# Mutating a minibinder against NADH:ubiquinone oxidoreductase subunit 5

The target is bacterial NADH:ubiquinone oxidoreductase subunit 5.

Target sequence: MTTQKDVNALSRAIIGYAIEVHKELGPGLLESIYEKCLAHLLIQNGYTVAGQQSVPLNFKGLDLTCELRLDLLVNELIIVELKTVDKILPIHEAQILSYLKLLKKPKGILINFNCLNIFKEGQQTFVTEYFRKLPIK

Starting binder: GIADLPFQVDYDVELNIIILYLDAEDFAEDVDEEAVIEQAWKYVKKLIERVKKGMKVSKVLIYTDKITPEVQELADYLRNNGIEVEIVKE

Predicted complex (target, then binder):
């Protein structure tokens, strides 16, 4: 049974690989390059990664699922959204929070590769009720 | 250095809950609880400044495997600044 501790361990691993990608490549590349490299490292290390996964959305009968795509979903648990922006804005946070609720996932990580230090200034993590409902350990 | 070691904080924006993780085992093998507590104080003092400027925080959950006087002091500081705190023993 998945626990909060399992989700948190996965979260730390993802951030660790993002730090590795950032250390190797530095800032200044297209967002898609960081996405491909992070996904590659995760897969090489035994994680399941679904890239550019459609997010379900139906608006009064209008199916918009094909119009919404998240960047990475890791082990069917954690949504990862990658950015290469000057500053993370509330709209970026709103986007990952919307994906988490629509897909009913416990945790999300927003990673901005346009920084000097991923851990200190490039990452933010979010949880939902689906995390809080998990056993702690 | 130890002061620069990773510190994990999660946000439940829907409920305005912040989760602070104080379990040293969640960091590096050579990180002790004193280093984690030092980082937690840095975060909490910055958080209080943000709350004074209008940030909404309903509750802080302090996740720890051990309830020490140091953990209790941190919780008391948050409570003295008007923030509800629950210590969650993991």
């Amino acid at each position: 049974m998945t626990t909060q501790k399992d989700v948190n361990a996965l979260s730390r691993a993802i951030i660790g690989y993002a730090i590795e990608v950032h250390k190797e490549l530095g800032p200044g590349l297209l967002e898609s390059i960081y996405e491909k490299c992070l996904a590659h490292l995760l897969i090489q290390n035994g994680y399941t990664v679904a890239g550019q996964q459609s997010v379900p959305l139906n608006f009064k009968g209008l199916d918009l699922t094909c119009e919404l795509r998240l960047d990475l979903l890791v082990n069917e648990l954690i949504i990862v959204e990658l950015k290469t922006v000057d500053k993370i804005l509330p709209i970026h946070e709103a986007q990952i929070l919307s994906y988490l609720k629509l897909l009913k996932k416990p945790k999300g990580i927003l990673i901005n590769f346009n920084c000097l230090n991923i851990f200190k200034e490039g990452q933010q993590t979010f949880v939902t009720e689906y995390f809080r409902k998990l056993p702690i350990k | 250095g130890i002061a620069d070691l990773p510190f994990q904080v999660d946000y439940d924006v829907e409920l305005n809950i912040i989760i602070l993780y104080l379990d040293a085992e969640d960091f590096a093998e050579d990180v002790d609880e004193e280093a984690v507590i030092e980082q937690a104080w840095k975060y909490v003092k910055k958080l209080i400044e943000r709350v004074k400027k209008g940030m909404k925080v309903s509750k802080v959950l302090i996740y720890t495997d051990k309830i020490t006087p140091e953990v209790q002091e941190l919780a008391d500081y948050l409570r003295n600044n008007g923030i509800e705190v629950e210590i969650v023993k993991e």

Every structure and every effect on binding described here is computed rather than measured.

## 1. Q8Y, D10E, Y11L

Would dropping the Q8Y, D10E, Y11L mutant mean missing a better binder?

Prediction: No, modelled binding declines, so the start remains the running best.

On the binder's first strand, Tyr8 gains packing against target Ile15 and Phe119, while Glu10 keeps the salt bridge to target Lys107. However, binder positions 9 and 10 lose hydrogen bonds to target Thr125, which may outweigh Tyr8's new one.

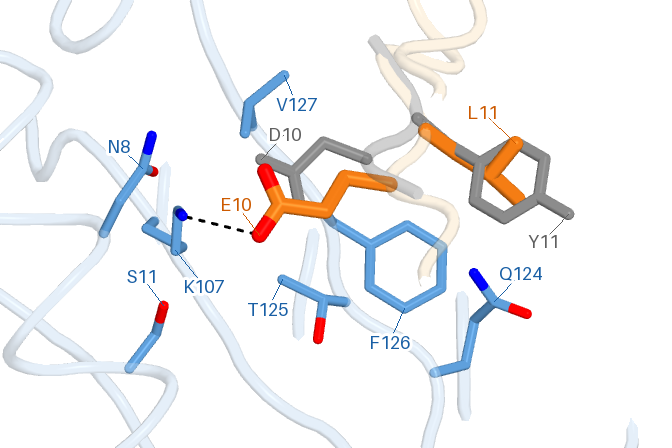
D10E and Y11L near target Lys107, Thr125 and Phe126, with old side chains gray, new ones orange and target residues blue. Throughout, dashed lines are the polar contacts of just the one model drawn; the discussion ignores those that don't recur across predictions.

## 2. F7Y, D26V, Y63L

Is binding enhanced by F7Y, D26V and Y63L?

Prediction: No, it is expected to diminish.

Binder Tyr7 settles against target Phe119, but the other mutations remove polar groups. Val26 cannot keep aspartate's salt bridge to target Arg12, and Leu63 loses tyrosine's hydrogen bond to target Gln4. These losses plausibly dominate.

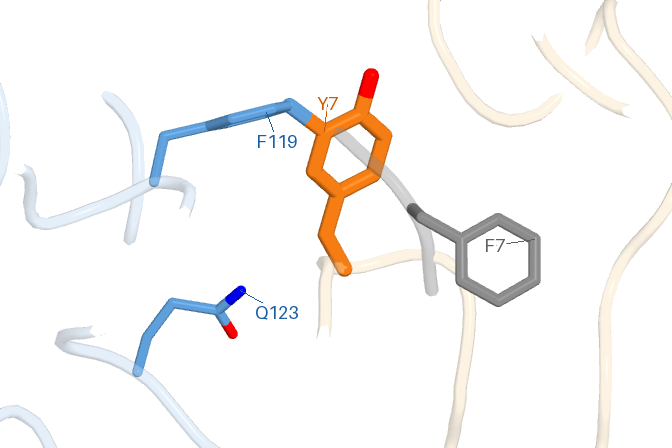
F7Y near target Phe119 and Gln123, with the old binder laid onto the new pose.

## 3. E14K, Y21I

Would you expect E14K and Y21I to help the binder engage?

Prediction: No, they should hinder engagement severely.

Binder Glu14 pairs with target Lys101, and binder Tyr21 hydrogen-bonds to target Asn8. Lysine reverses the charge and isoleucine has no hydroxyl. Either could hurt, but the mutant cannot be placed reliably.

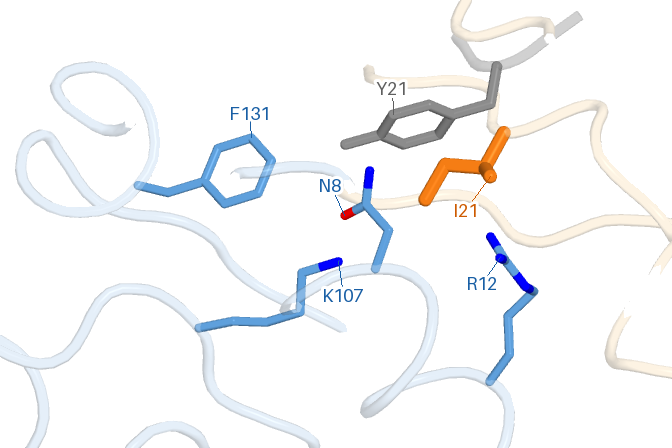
Y21I near target Asn8, Arg12 and Phe131.

## 4. V13L, F27Y

How is binding affected by V13L and F27Y?

Prediction: Positively, and this mutant becomes the running best.

Binder Leu13 keeps valine's contact with target Phe126, while target Leu97 now meets binder Glu14 instead. Binder Tyr27 only grazes target Arg12, but its neighbour Asp26 gains a salt bridge to target Lys5. The benefit may come from small loop adjustments.

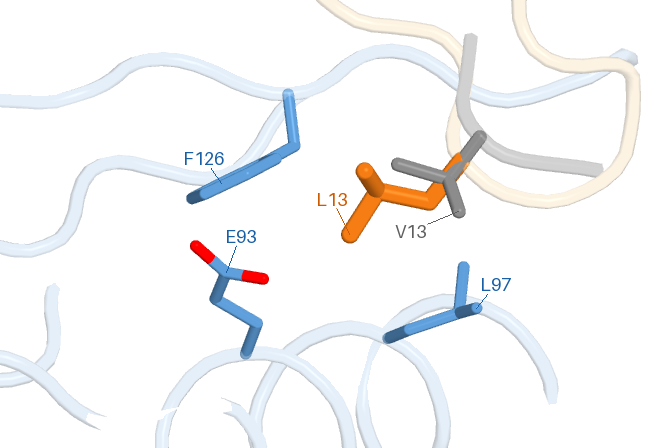
V13L beside target Glu93, Leu97 and Phe126.

## 5. Y11K, D32T, E33Q

What is the verdict on Y11K, D32T and E33Q?

Prediction: Neutral, so the running best stands.

Like the tyrosine before it, binder Lys11 lies against target Phe126 and forms backbone hydrogen bonds with target Thr125 and Val127. Such strand pairing can accommodate different side chains. Binder positions 32 and 33 make no lasting target contact in either design.

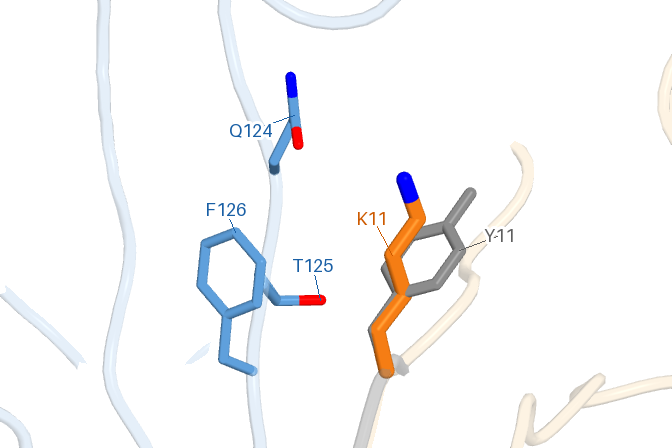
Y11K beside target Gln124, Thr125 and Phe126.

## 6. Y11K, L15H, D65S

If the binder carried Y11K, L15H and D65S, would binding get stronger?

Prediction: Yes, modelled binding strengthens, and all three mutations carry forward.

Binder Leu15 only brushes target Arg132, whereas His15 hydrogen-bonds to it. Binder Ile17 and Ile19 also gain packing against target Arg132 and Phe131, respectively. Position 65 stays off the interface and Y11K appears in the preceding neutral mutant, so histidine is a likely contributor, though it is not isolated.

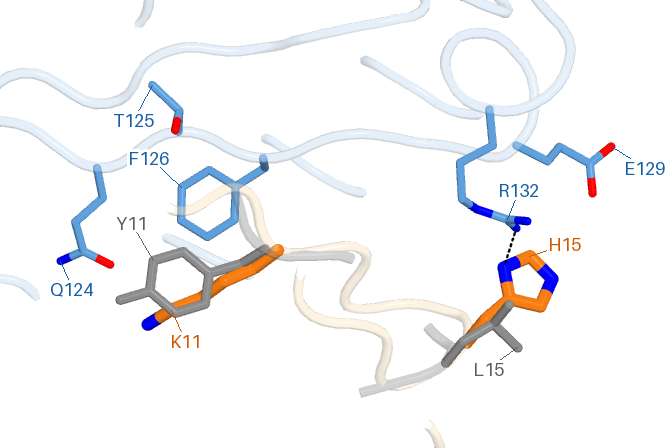
Y11K and L15H near target Phe126, Glu129 and Arg132.

## 7. Q39A, M55E, P69K

Would we miss a better binder by dropping the Q39A, M55E, P69K mutant?

Prediction: No, computed binding is about the same, and the running best stays.

None of these binder positions touches the target steadily, before or after, which probably explains the indifference.

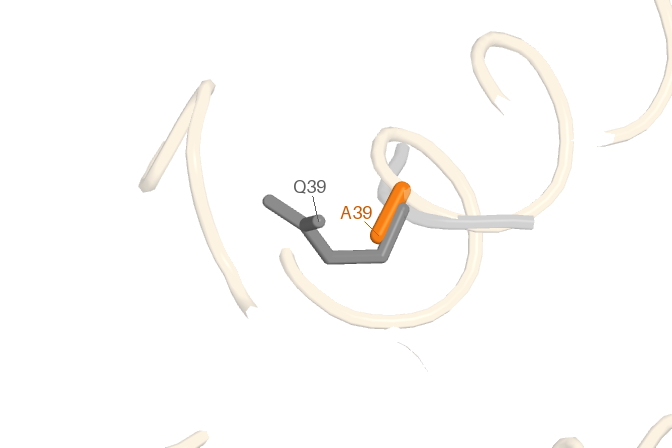
Q39A, with no target residue close enough to draw.

## 8. D4N, V9L, D12A

Do D4N, V9L and D12A enhance binding?

Prediction: No, expected binding is greatly diminished.

In the running best, binder Asp12 forms a salt bridge with target Arg132, Val9 makes a backbone hydrogen bond to target Thr125, and Asp4 has no steady partner. Losing the charge at position 12 is a reasonable suspect, but there is no trustworthy mutant pose to check.

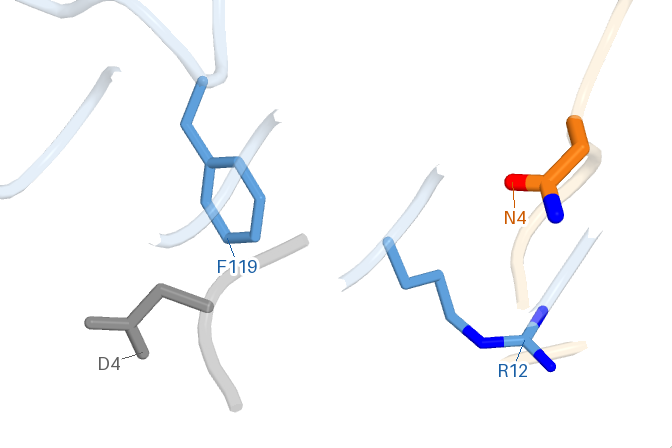
D4N near target Arg12 and Phe119, with the mutant laid onto the earlier pose.

## 9. F7N, I17V, E90Q

Should F7N, I17V and E90Q help the binder engage?

Prediction: Yes, they should help, making this the running best.

Binder position 7 stays out of contact, Val17 preserves packing against target Arg132, and Gln90 trades a backbone hydrogen bond to target Lys137 for contact with target Lys5. The gain may be indirect: binder Pro6 now meets target Lys120, Tyr27 rests on target Phe119, and Glu25 makes a backbone hydrogen bond to target Arg12.

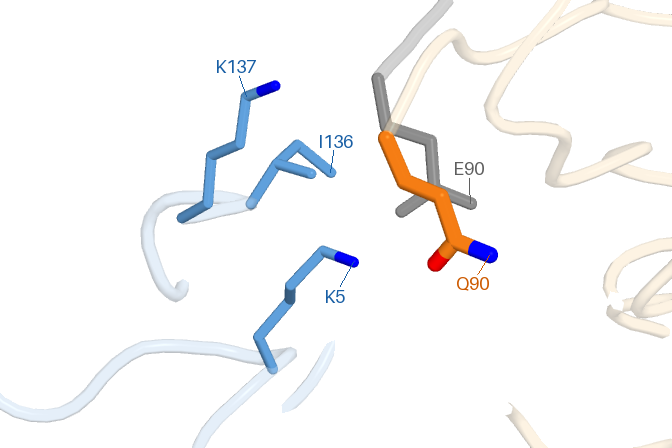
E90Q near target Lys5, Ile136 and Lys137.

## 10. Y21H, E25Q, E29V

How do Y21H, E25Q and E29V affect binding?

Prediction: Negatively, so none is kept.

Binder His21 loses tyrosine's hydrogen bond to target Asn8, and Val29 keeps target Phe119 but loses target Ile19. Both replacements are shorter, so reach may be the problem. Binder Gln25 retains the backbone bond to target Arg12.

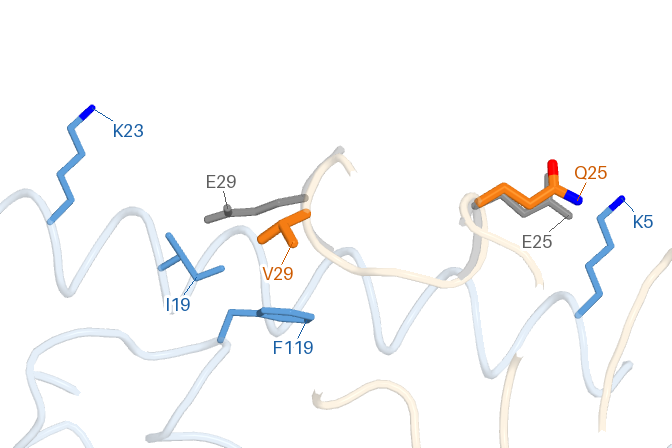
E29V and E25Q near target Lys5, Ile19 and Phe119.

## 11. D26N, E29A

Your verdict on D26N with E29A?

Prediction: Detrimental.

Binder position 26 only skims target Arg12 with either side chain. The visible loss is at Ala29, which gives up glutamate's packing against target Ile19 and Phe119. A charged residue can pack through its carbon stem, and alanine is probably too short to substitute.

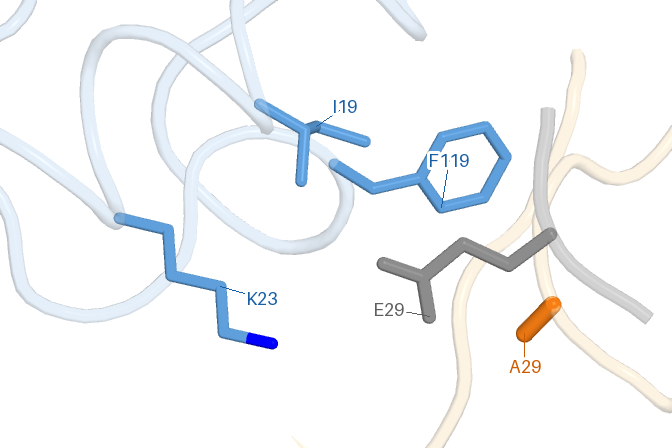
E29A near target Ile19, Lys23 and Phe119.

## 12. P6W, E14D, L61Q

With P6W, E14D and L61Q, would binding get stronger?

Prediction: No, it is expected to weaken sharply.

The binder adopts a different pose. Its Trp6 lies against target Val127, Thr128 and Arg132 instead of proline's partners, Phe119 and Lys120. Binder Asp14 loses the salt bridge to target Lys101, and a new hydrogen bond from Gln61 to target Arg132 apparently cannot compensate.

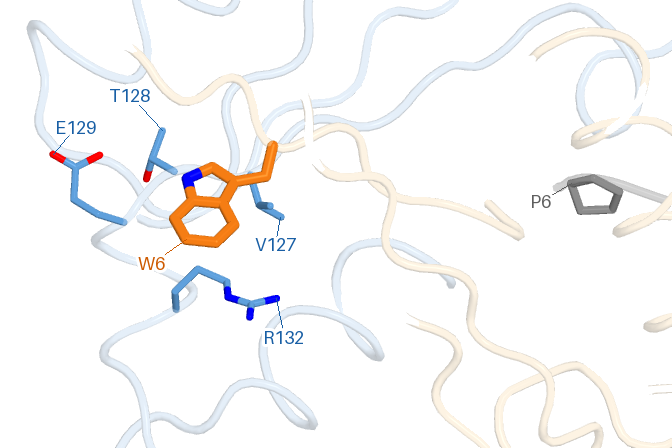
P6W near target Val127, Thr128 and Arg132, with the old binder laid onto the new pose.

## 13. K11I, E14Q, E29M

If we set aside the K11I, E14Q, E29M mutant, do we lose a better binder?

Prediction: No, computed binding declines.

Binder Ile11 preserves the strand pairing, but Gln14 offers target Lys101 a hydrogen bond in place of a salt bridge, which may be costly. Binder Met29 loses target Ile19 despite its length, suggesting that reach alone is insufficient there.

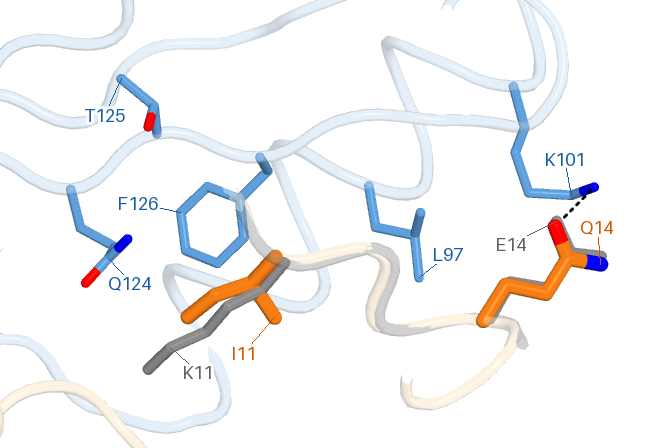
K11I and E14Q near target Lys101, Gln124 and Phe126.

## 14. D10Y, L13Y

Is binding enhanced in the D10Y, L13Y mutant?

Prediction: No, modelled binding falls steeply.

Binder Asp10 pairs with target Lys107 and hydrogen-bonds to target Thr125, while Leu13 fits against target Glu93 and Phe126. The tyrosines remove a charge and may crowd these sites, although no dependable pose emerges to show it.

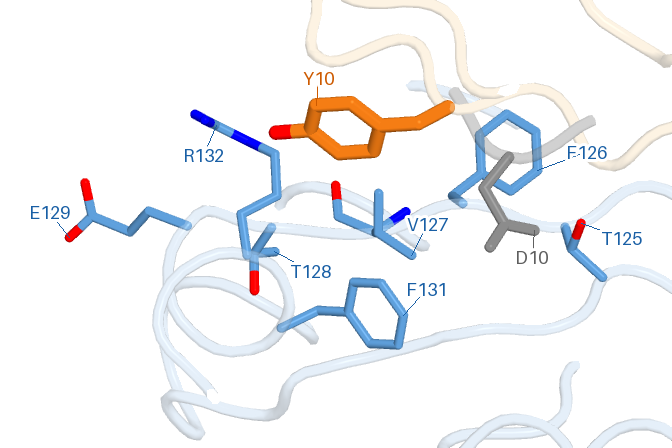
D10Y near target Thr125, Val127 and Phe131, with the mutant laid onto the earlier pose.

## 15. Y27N, E29P

Would you expect Y27N and E29P to aid engagement?

Prediction: No, they should hinder it greatly.

Both binder positions lose target Phe119, and the pose changes, leaving Asn27 just brushing target Glu129. Removing an aromatic ring while proline restricts the backbone may undo this loop's fit.

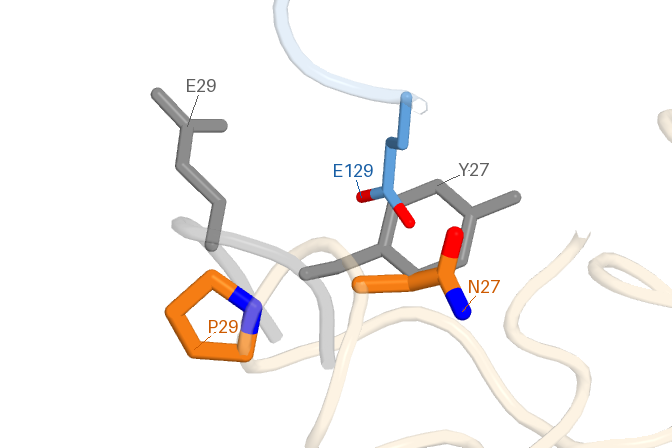
Y27N and E29P with target Glu129, the old binder laid onto the new pose.

## 16. E14F, H15W, V31A

How does binding respond to E14F, H15W and V31A?

Prediction: Very negatively.

Large hydrophobic rings replace the binder's polar partners for target Lys101 and Arg132, and alanine trims a valine that rests on target Phe119. Any of these could matter, since the mutant's placement is too uncertain to read.

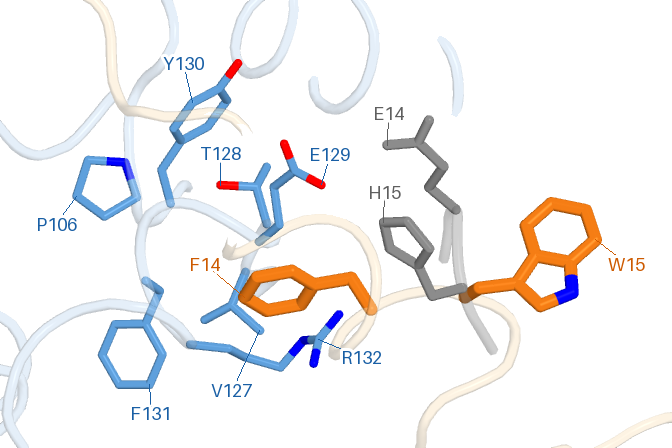
E14F and H15W near target Glu129, Tyr130 and Arg132, with the mutant laid onto the earlier pose.

## 17. V17W, Y27Q

What verdict do V17W and Y27Q earn?

Prediction: Detrimental.

Binder Trp17 still lies against target Arg132, but binder His15 loses its hydrogen bond to that residue, perhaps through crowding. Binder Gln27 also gives up tyrosine's packing with target Phe119.

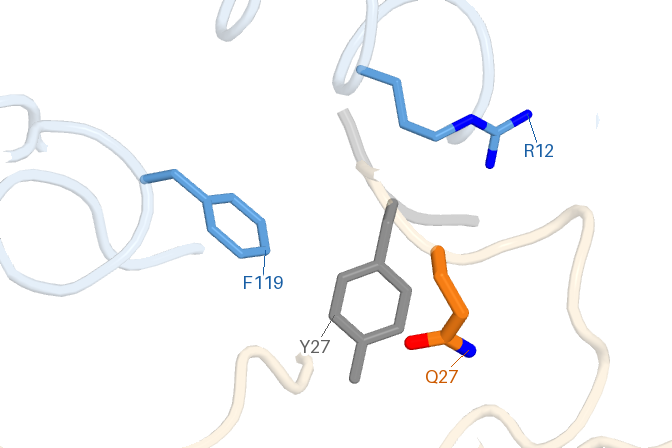
Y27Q near target Arg12 and Phe119.

## 18. L5A, P6I

Would a binder carrying L5A and P6I hold on more strongly?

Prediction: No, its computed binding is far weaker.

Binder Leu5 only grazes target Phe119, whereas Pro6 sits against both that ring and target Lys120. Proline's rigidity may shape this loop, but the mutant yields no convincing pose to confirm that.

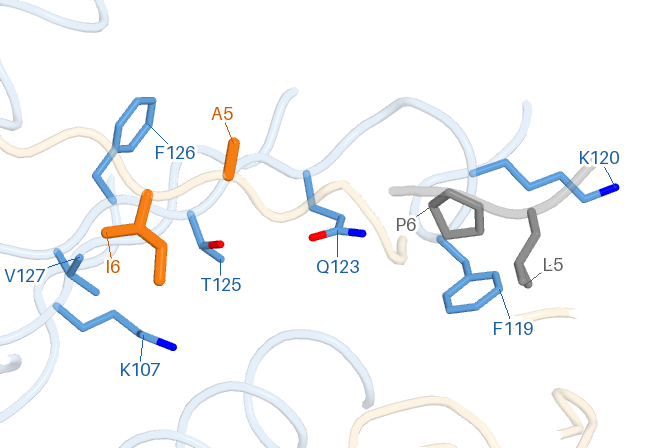
P6I and L5A near target Phe119, Lys120 and Gln123, with the mutant laid onto the earlier pose.

## 19. Y27F, A28E, Q90R

Would leaving out the Y27F, A28E, Q90R mutant cost us a better binder?

Prediction: No, expected binding declines.

Binder Phe27 makes only glancing contact with target Phe119, Glu28 loses alanine's contact with target Ile15, and Arg90 shifts from target Lys5 to Ile136. The missing hydroxyl or the new charge beside a hydrophobic patch may unsettle the loop, where binder Glu25 and Glu29 also lose contacts.

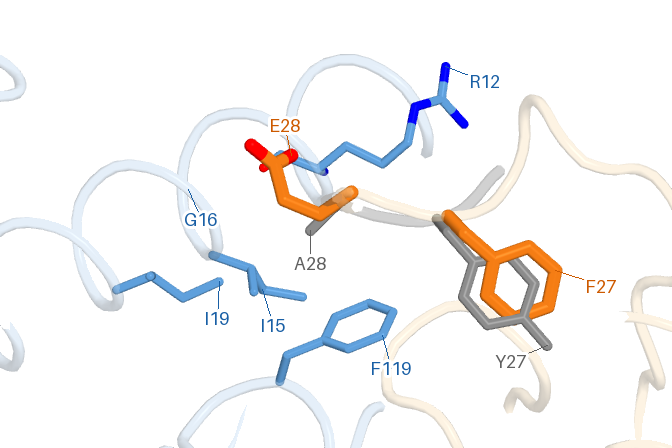
A28E and Y27F near target Arg12, Ile15 and Phe119.

## What this target wants

The overall best is mutant 9, which accumulates V13L, F27Y, Y11K, L15H, D65S, F7N, I17V and E90Q. Its predicted binding is far better than the start's, and its interface is modelled with confidence.

Final binder: GIADLPNQVDKDLEHNVIILYLDAEDYAEDVDEEAVIEQAWKYVKKLIERVKKGMKVSKVLIYTSKITPEVQELADYLRNNGIEVEIVKQ

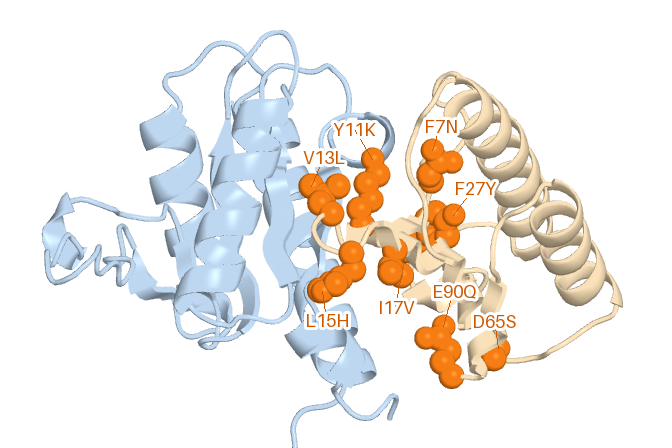
The final complex, with the target pale blue, the binder pale orange and side chains that differ from the start as orange spheres.

The predictions favor a binder strand, positions 9 to 12, paired through its backbone with target Thr125 and Val127. Position 11 accepts tyrosine or lysine. Around it, acidic binder residues Asp10, Asp12 and Glu14 meet target Lys107, Arg132 and Lys101, respectively. Binder His15 adds a hydrogen bond to target Arg132, and aliphatic side chains at binder positions 13, 17 and 19 supply packing.

They also favor surrounding target Phe119 with binder Pro6, Tyr27, a small Ala28, Glu29 and Val31, while binder Tyr21 and Tyr63 reach target Asn8 and Gln4 with hydrogen bonds.

The changes to avoid are removing those acidic charges or tyrosine hydrogen bonds, putting bulky rings at binder positions 10, 13 to 15 or 17, and replacing Pro6, Tyr27 or Glu29. Because every mutant combines mutations, each of these single-position preferences remains an inference.